Target, a bacterial DUF4913 domain-containing protein: MNDWGDDEPGIDAEPFDVDDEPASPRERREPGSIFGVDLGELTSDLVAVSFQKAIRKQVTAVVSQAVEQAVTDALDEDVLDDLRIRVETAADDAVAQQLAAIDDAPEPEETDPPLYYGSVDEFVREYLIGAYRRRIDGQQRVWAAAWWEYDEAVIRLDALWRAWEKLRQDPSTGMSVWWRDHADHHMGVLFSPDGPFAGVKETDENRNKKGEPLPYTAPPEGLFPDERETAA

Starting binder, a nanobody: DVQLQASGGGSVQAGGSLRLSCVASQNIIIFFLMGWYRQVPGSQRERVALIRNGNKAYAGSVEGRFTISRDNAKNSIYLQMNNLKPEDSAVYYCRAGFGDGYWGQGTQVTVSS

Computed backbone of the complex, before any changes:
Amino acid sequence: MNDWGDDEPGIDAEPFDVDDEPASPRERREPGSIFGVDLGELTSDLVAVSFQKAIRKQVTAVVSQAVEQAVTDALDEDVLDDLRIRVETAADDAVAQQLAAIDDAPEPEETDPPLYYGSVDEFVREYLIGAYRRRIDGQQRVWAAAWWEYDEAVIRLDALWRAWEKLRQDPSTGMSVWWRDHADHHMGVLFSPDGPFAGVKETDENRNKKGEPLPYTAPPEGLFPDERETAA
Amino acid sequence: DVQLQASGGGSVQAGGSLRLSCVASQNIIIFFLMGWYRQVPGSQRERVALIRNGNKAYAGSVEGRFTISRDNAKNSIYLQMNNLKPEDSAVYYCRAGFGDGYWGQGTQVTVSS
């Protein structure tokens, strides 16, 4: 069930429905509500989002240009020499701090909730391939067991994992948002026969039967280190 | 349409060192996964080293001897090969991108006893 109308951001056409279809845009009515969506509120929300996006784009451009100029102006030989000294001093201090921390240093305070999964690989292996089961026949849906060999897949699956880590903390709508707005979208793109896995070998390792987990082959050790451990 | 140019191969005696370089025609910042592969005639290409966001993975046969690195400012990745063995003789290829990816032309490494 992925009859999704084409949308301007991300030109790929994969509707997961807000609902089947709102009323015609030219039929605006003040208390109008179509399929649980207030058309007046939706219009106001879309304008606000578009305005904020446009402002952020302009601010980002100005900030980026100013930073690049300031860095260019500041990086002469004397500044670079001073920076080298500061880096060396910081490295020496960090070593000394680590040696002292071997004894009894207090643990730093955490500012973020702990990750449930330590890497995108653990998330894919332990959760996603079992939770998002689809028949992979190499025709209607394609998938690579060695998903980590595909840059776009890694980028999308990492984003999907990070969204899961945030949204799982909202017990009311978090997982509904994750499924609708993140999982269905990214998995729809990944499964597409002309998507990131187009041209994957049509072998049994990249196929499954109805009801089975998605195919999986572990990445080389070290490619996705456990981020829960690196923070320590 | 990304072009990768590998260089730095050559002949060396066992125990020697070589440093391979791979220069891209475009900014490599758009590639998350890059790496080095090698192939002996009659065999499949094998992964030697991968780098992703600073994280590195190596084939067991080269771990501890080879080091992959990446320099976005120079649009390059490198493979420092130390303590070379005759078994390391192969054509070495760099790779970047998704799907079948982009491959460099190979550079021959020959390690003699």
């Amino acid at each position: 069930m992925n009859d999704w109308g084409d949308d301007e951001p991300g030109i790929d056409a994969e509707p997961f429905d807000v609902d089947d279809e709102p009323a015609s845009p030219r039929e605006r009515r003040e208390p109008g509500s179509i399929f649980g969506v207030d058309l007046g509120e939706l219009t106001s929300d879309l304008v606000a989002v578009s305005f904020q996006k446009a402002i952020r784009k302009q601010v980002t451009a100005v900030v980026s240009q100013a930073v690049e100029q300031a860095v260019t102006d500041a990086l002469d030989e004397d500044v670079l020499d001073d920076l080298r000294i500061r880096v060396e001093t910081a490295a020496d201090d960090a070593v000394a701090q680590q040696l002292a921390a071997i004894d009894d240093a207090p643990e730093p305070e955490e500012t973020d909730p702990p990750l449930y999964y330590g890497s995108v690989d653990e998330f894919v292996r332990e959760y996603l391939i079992g939770a998002y089961r689809r028949r992979i026949d190499g025709q209607q849906r394609v998938w690579a067991a060695a998903w980590w060999e595909y840059d776009e897949a890694v980028i999308r699956l990492d984003a999907l994992w990070r969204a899961w880590e945030k949204l799982r903390q909202d017990p009311s709508t978090g997982m509904s948002v994750w499924w609708r707005d993140h999982a269905d979208h990214h998995m729809g793109v990944l499964f597409s026969p002309d998507g990131p896995f187009a041209g994957v070998k049509e072998t049994d390792e990249n196929r499954n039967k109805k009801g089975e987990p998605l195919p999986y082959t572990a990445p080389p050790e070290g490619l996705f280190p456990d981020e829960r451990e690196t923070a320590a | 349409d990304v072009q990768l140019q590998a260089s730095g191969g050559g002949s060396v005696q066992a125990g020697g060192s070589l440093r391979l370089s791979c220069v891209a025609s475009q900014n490599i910042i758009i590639f998350f996964l890059m790496g080095w592969y090698r192939q002996v005639p009659g065999s499949q290409r094998e992964r030697v080293a991968l780098i992703r966001n600073g994280n590195k993975a190596y084939a067991g046969s080269v771990e501890g001897r080879f080091t992959i690195s990446r320099d976005n400012a120079k649009n390059s990745i490198y493979l420092q090969m130390n303590n070379l063995k005759p078994e390391d003789s192969a054509v070495y290829y760099c790779r970047a991108g998704f799907g079948d990816g982009y491959w460099g032309q190979g550079t021959q490494v020959t390690v003699s006893s």

The site combines a mostly helical stretch of the target, including Trp148, Glu149, Asp151 and Ile155, with a largely hydrophobic loop from Pro220 to Pro225. Numbering runs sequentially along each chain, without an antibody scheme. All structures and binding outcomes here are computed, not measured. Each mutant is built on and compared with the reference, the best design so far.

## Mutant 1

Q: Binder Leu50, in CDR2, rests on target Leu223. How does L50N compare with the reference?

A: It is predicted to underperform and is dropped. The mutant cannot be placed reliably, but a polar amide plausibly suits the hydrophobic loop poorly.

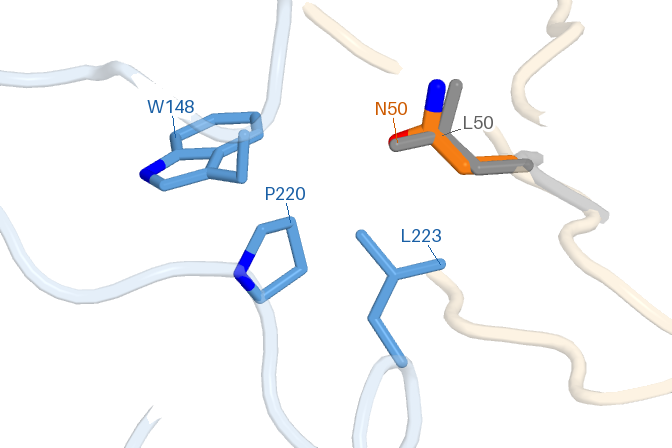
L50N, with the old side chain gray, the new one orange, and target Trp148, Pro220 and Leu223 blue. Each close-up shows one of several predicted models, with close polar atoms joined by dashes; the text goes by what most predictions agree on, which may be fewer bonds.

## Mutant 2

Q: Binder Phe32, in CDR1, touches target Ile155 and makes a backbone hydrogen bond to Asp151. Would F32V be worth keeping?

A: Yes, predicted binding improves, and this becomes the reference. Valine keeps both contacts and also packs against target Asp151. Its smaller side chain may fit the helix more closely.

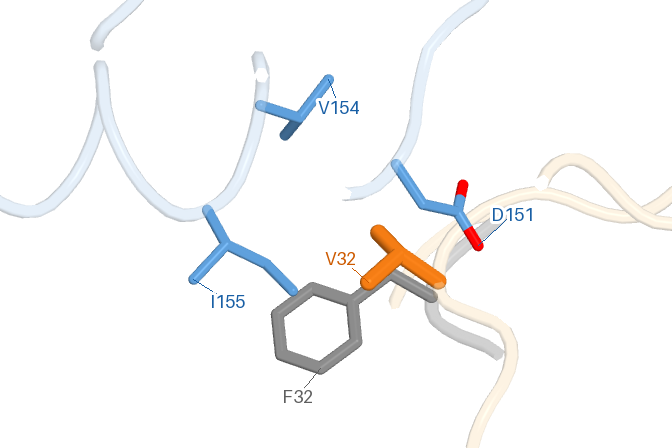
F32V beside target Asp151, Val154 and Ile155.

## Mutant 3

Q: Binder Leu50 contacts target Pro220 and Leu223. Binder Arg52, in CDR2, lies against target Leu223 and Phe224, hydrogen-bonding to the former's backbone, while CDR3's Asp100 grazes target Gly199. Would L50V+R52Y+D100S improve on the reference?

A: No, a large setback is predicted, with no dependable pose. Losing arginine's contacts or shortening residue 50 could be responsible, but the effects cannot be separated.

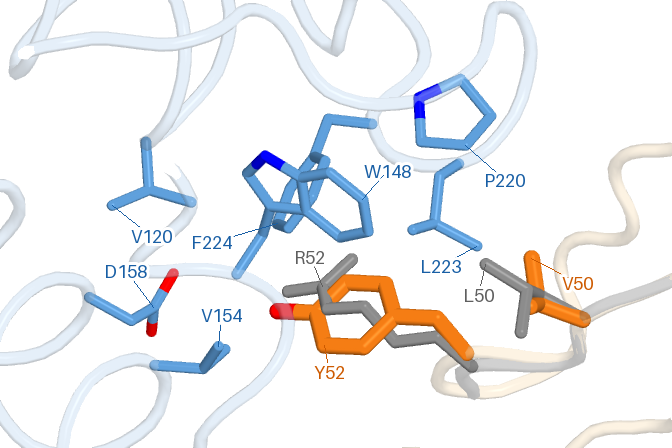
L50V+R52Y laid onto the earlier pose, near target Pro220, Leu223 and Phe224.

## Mutant 4

Q: Binder Leu33, in CDR1, touches target Glu149 and Leu223, and its backbone bonds to Asp151. Binder Leu50 meets target Pro220 and Leu223, and CDR3's Phe98 meets target Asp151. After L33I+L50F+F98L, how well does the nanobody bind?

A: Better than before, by prediction, so all three swaps carry forward. Binder Ile33 retains only target Leu223, while Phe50 keeps both partners. Binder Leu98 now lies against target Trp148 and Glu149, with a backbone-to-backbone hydrogen bond to the latter. That bond or the broader ring at 50 may help, though no swap is isolated.

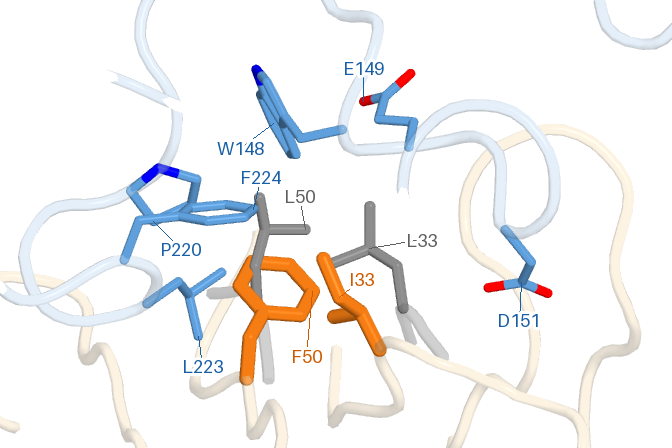
L33I+L50F near target Trp148, Glu149, Pro220 and Leu223.

## Mutant 5

Q: Binder Phe50 covers target Pro220 and Leu223. How does F50D affect the design?

A: It is predicted to fall far below the reference, and its placement is uncertain. Burying a charge against nonpolar residues is probably costly, consistent with the asparagine result.

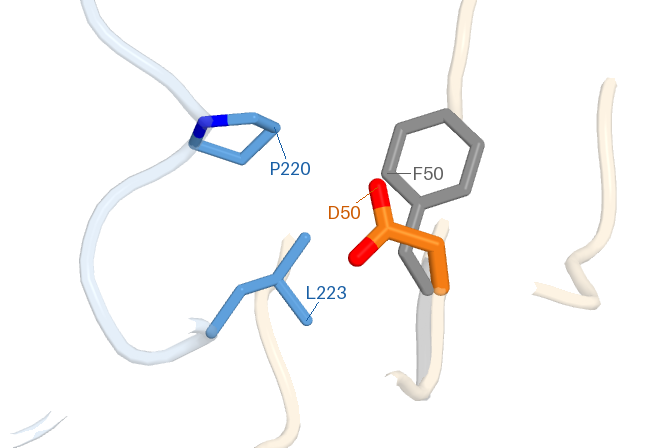
F50D laid onto the earlier pose, with target Pro220 and Leu223.

## Mutant 6

Q: Binder Gly99, in CDR3, shares a backbone-to-backbone hydrogen bond with target Glu149. Would G99H be worth adopting?

A: Not especially; computed binding barely changes, so glycine stays. Histidine preserves the bond, packs against target Glu149 and Tyr150, and hydrogen-bonds to Tyr150. The cost of stripping water from its ring may offset these gains.

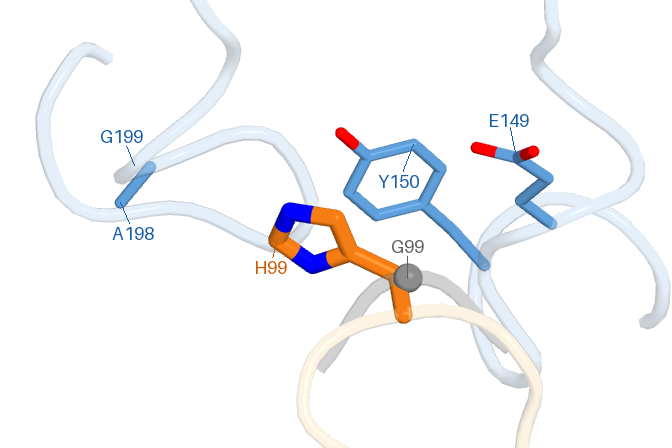
G99H beside target Glu149 and Tyr150.

## Mutant 7

Q: In CDR1, Ile30 skims target Asp151, and Ile33 touches target Leu223. Binder Val32 contacts target Asp151, Val154 and Ile155. Would I30L+V32T+I33L be an improvement?

A: No, it is modelled as a lateral change, and the reference stands. The pose shifts, with binder Leu30 still peripheral and Thr32 holding only target Asp151. Binder Leu33 adds target Glu149 and a backbone bond to Asp151.

Elsewhere, framework Tyr37 bonds to target Glu149, and binder Arg47 and Phe50 reach target Trp148. However, Phe50 loses target Leu223, and binder Leu98 loses its packing against target Trp148 and Glu149. Gains and losses seem to cancel.

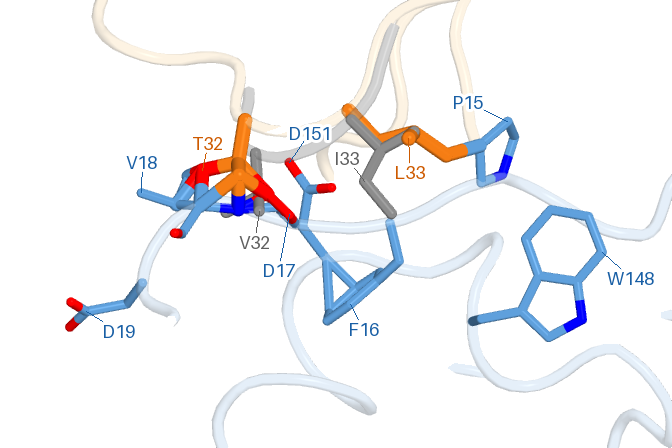
V32T+I33L, with the old binder laid onto the new pose, near target Phe16, Trp148 and Asp151.

## Mutant 8

Q: Binder Arg52 lies along target Leu223 and Phe224 and bonds to Leu223's backbone. After R52H, how well does the nanobody bind?

A: Far less well, the prediction says. The pose moves, yet histidine keeps the same contacts, so they do not explain the loss. Arginine's reach or positive charge may matter at this acidic site.

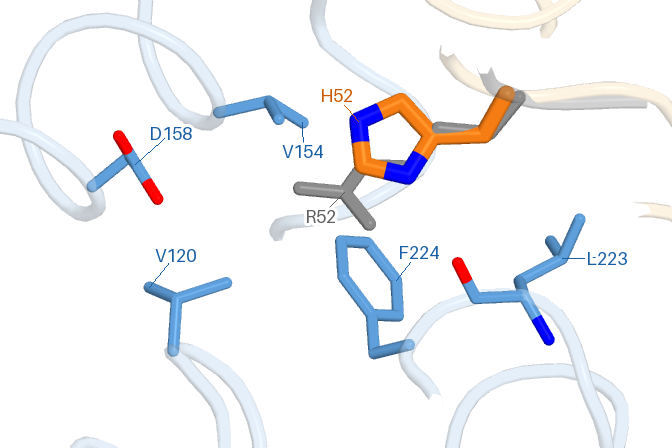
R52H among target Asp158, Leu223 and Phe224.

## Mutant 9

Q: Binder Ile51, in CDR2, only brushes target Leu223, and binder Asp100 brushes target Tyr150 and Pro196. How does I51F+D100N compare with the reference?

A: It is expected to underperform greatly, and no reliable pose emerges. Such faint contacts explain little. Residue 51 usually faces the nanobody's core, so a bulky ring might distort CDR2, though the lost charge at 100 could also matter.

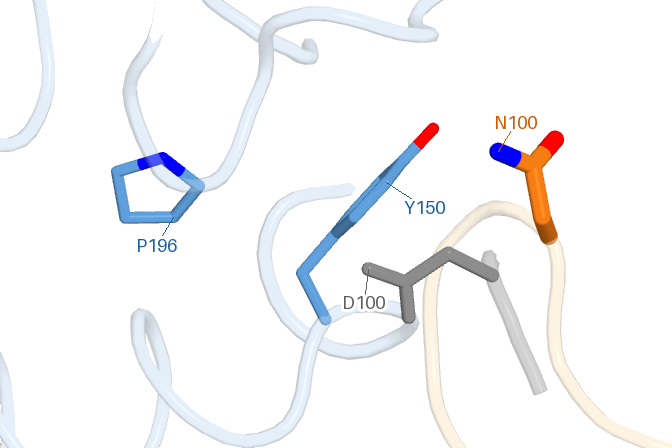
D100N laid onto the earlier pose, beside target Tyr150 and Pro196.

## Mutant 10

Q: Binder Ile33 touches target Leu223, CDR2's Asn53 has no consistent partner, and binder Leu98 engages target Trp148 and Glu149. Would I33F+N53F+L98V be worth keeping?

A: No, predicted binding declines sharply. The new contacts are too uncertain to read. Added rings may crowd the interface, or valine may lack leucine's reach.

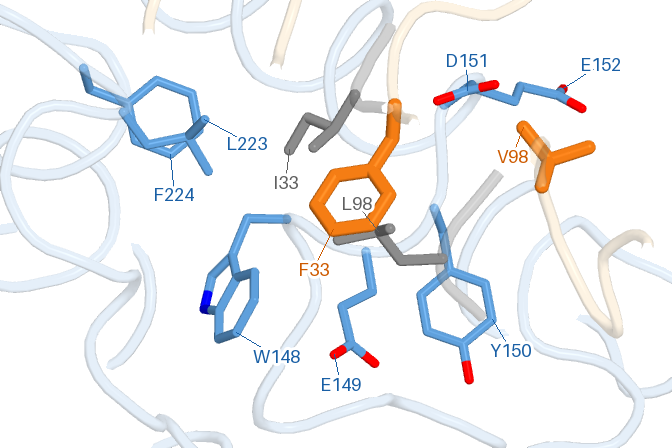
I33F+L98V near target Trp148, Glu149 and Leu223.

## Mutant 11

Q: In CDR2, Gly54 makes no lasting target contact, and Lys56 grazes target Glu221, Gly222 and Leu223. Would G54E+K56A improve on the reference?

A: Yes, an improvement is predicted, and both swaps are kept. Binder Glu54 and Ala56 are as peripheral as their predecessors, so contacts offer no explanation. An effect on loop shape or charge is possible.

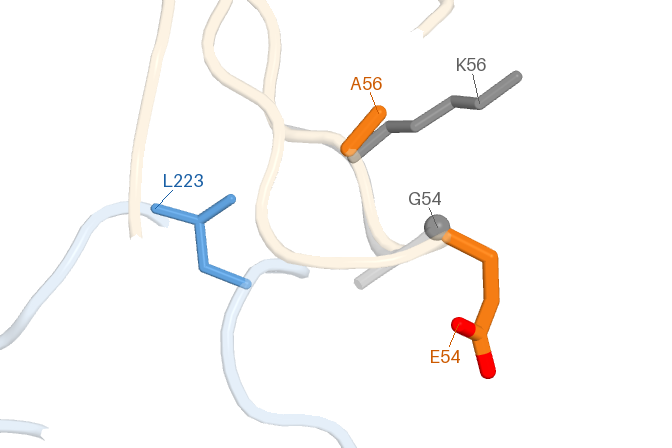
G54E+K56A with target Leu223.

## Mutant 12

Q: Binder Val32 contacts target Asp151, Val154 and Ile155. In CDR3, Gly97 skims target Glu149 and Asp151, and Asp100 now rests on target Tyr150. After V32S+G97H+D100W, how well does the nanobody bind?

A: Much less well, as modelled. In a shifted pose, binder Ser32 loses target Ile155, and binder His97 just reaches target Asp151. Binder Trp100 trades target Tyr150 for glancing contacts with Gly195, Pro196 and Ala198. Target Trp148 meets binder Arg47 instead of Leu98. Extra bulk may displace CDR3, while serine offers less nonpolar surface.

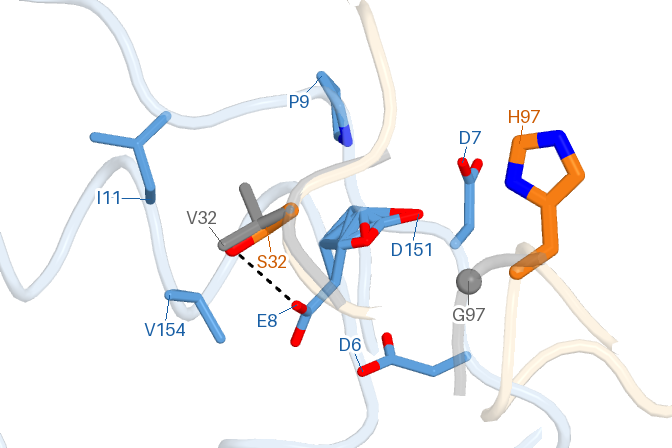
V32S+G97H, with the old binder laid onto the new pose, near target Ile11, Asp151 and Val154.

## Mutant 13

Q: CDR1's Ile29 has no regular target partner, and binder Gly99 bonds to target Glu149's backbone. How does I29S+G99H affect the design?

A: It is predicted to roughly match the reference and is not kept. The pose shifts, binder Ser29 stays unengaged, and His99 again adds packing and a hydrogen bond to target Tyr150. These additions apparently bring little net benefit.

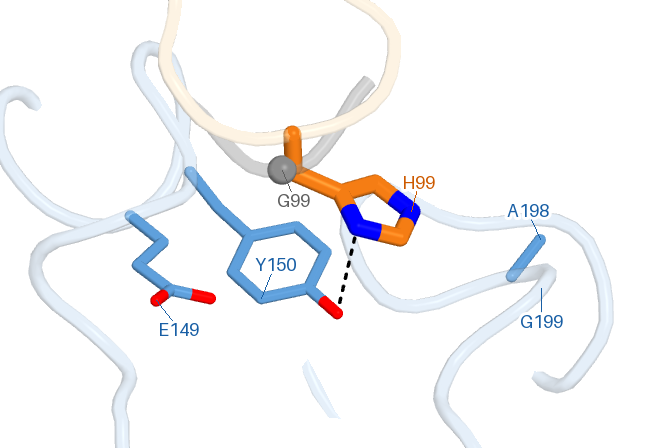
G99H with target Glu149, Tyr150, Ala198 and Gly199.

## Mutant 14

Q: Binder Ile33 now touches target Trp148 and Leu223, while binder Gly99 and Asp100 engage target Glu149 and Tyr150, respectively. Would I33L+G99Y+D100E be worth adopting?

A: No, computed binding drops steeply. Binder Tyr99 keeps the backbone bond, contacts target Tyr150 and Gly199, and bonds to Gly199's backbone. But the pose shifts: binder Leu33 lacks target Trp148, and binder Glu100 disengages. Binder Phe50 and Ala57 lose target Pro220, and Phe50 also loses Leu223. Loosening that loop probably outweighs the gains.

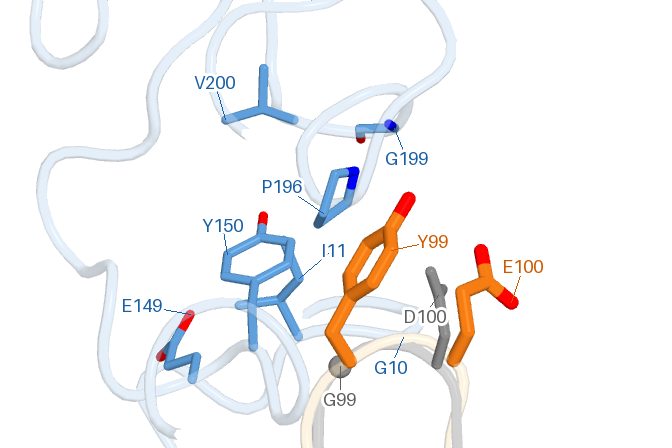
G99Y+D100E, with the old binder laid onto the new pose, near target Glu149, Tyr150 and Gly199.

## What the target wants

The best design is mutant 11, which carries F32V+L33I+L50F+G54E+K56A+F98L. It is predicted to bind far better than the start, with moderate confidence in its interface.

Final sequence: DVQLQASGGGSVQAGGSLRLSCVASQNIIIFVIMGWYRQVPGSQRERVAFIRNENAAYAGSVEGRFTISRDNAKNSIYLQMNNLKPEDSAVYYCRAGLGDGYWGQGTQVTVSS

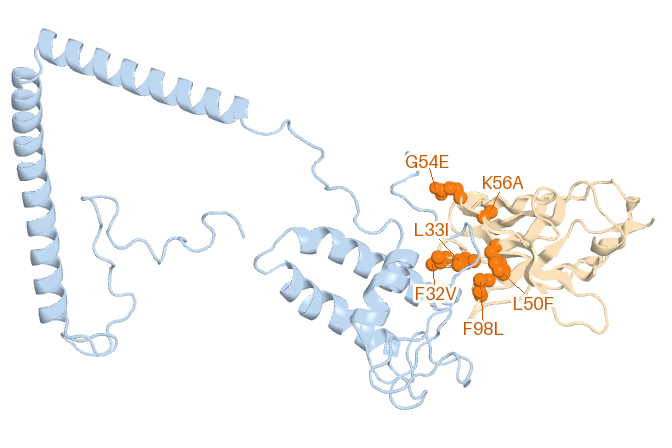
The final complex, with the target pale blue, the binder pale orange, and side chains that differ from the start as orange spheres.

The predictions favor covering the target's loop around Leu223 with binder Ile33, Phe50, Arg52, Asn55 and Ala57. They prefer a sizeable hydrophobic side chain at 50 to a polar or acidic one, and arginine at 52 to histidine.

On the helical side, they favor compact Val32 over phenylalanine. Binder Leu98 meets target Trp148 and Glu149, Gly99 supplies a backbone bond, and binder Asp100 rests on target Tyr150. Binder Ile33, Phe50 and Leu98 are supported only as a group, as are Glu54 and Ala56.

Every mutant replacing binder Asp100 fares far worse in prediction, though always alongside other swaps. Enlarging the CDR3 glycines brings no predicted gain in any mutant tried, so avoid chasing extra contacts there at the expense of the hydrophobic loop.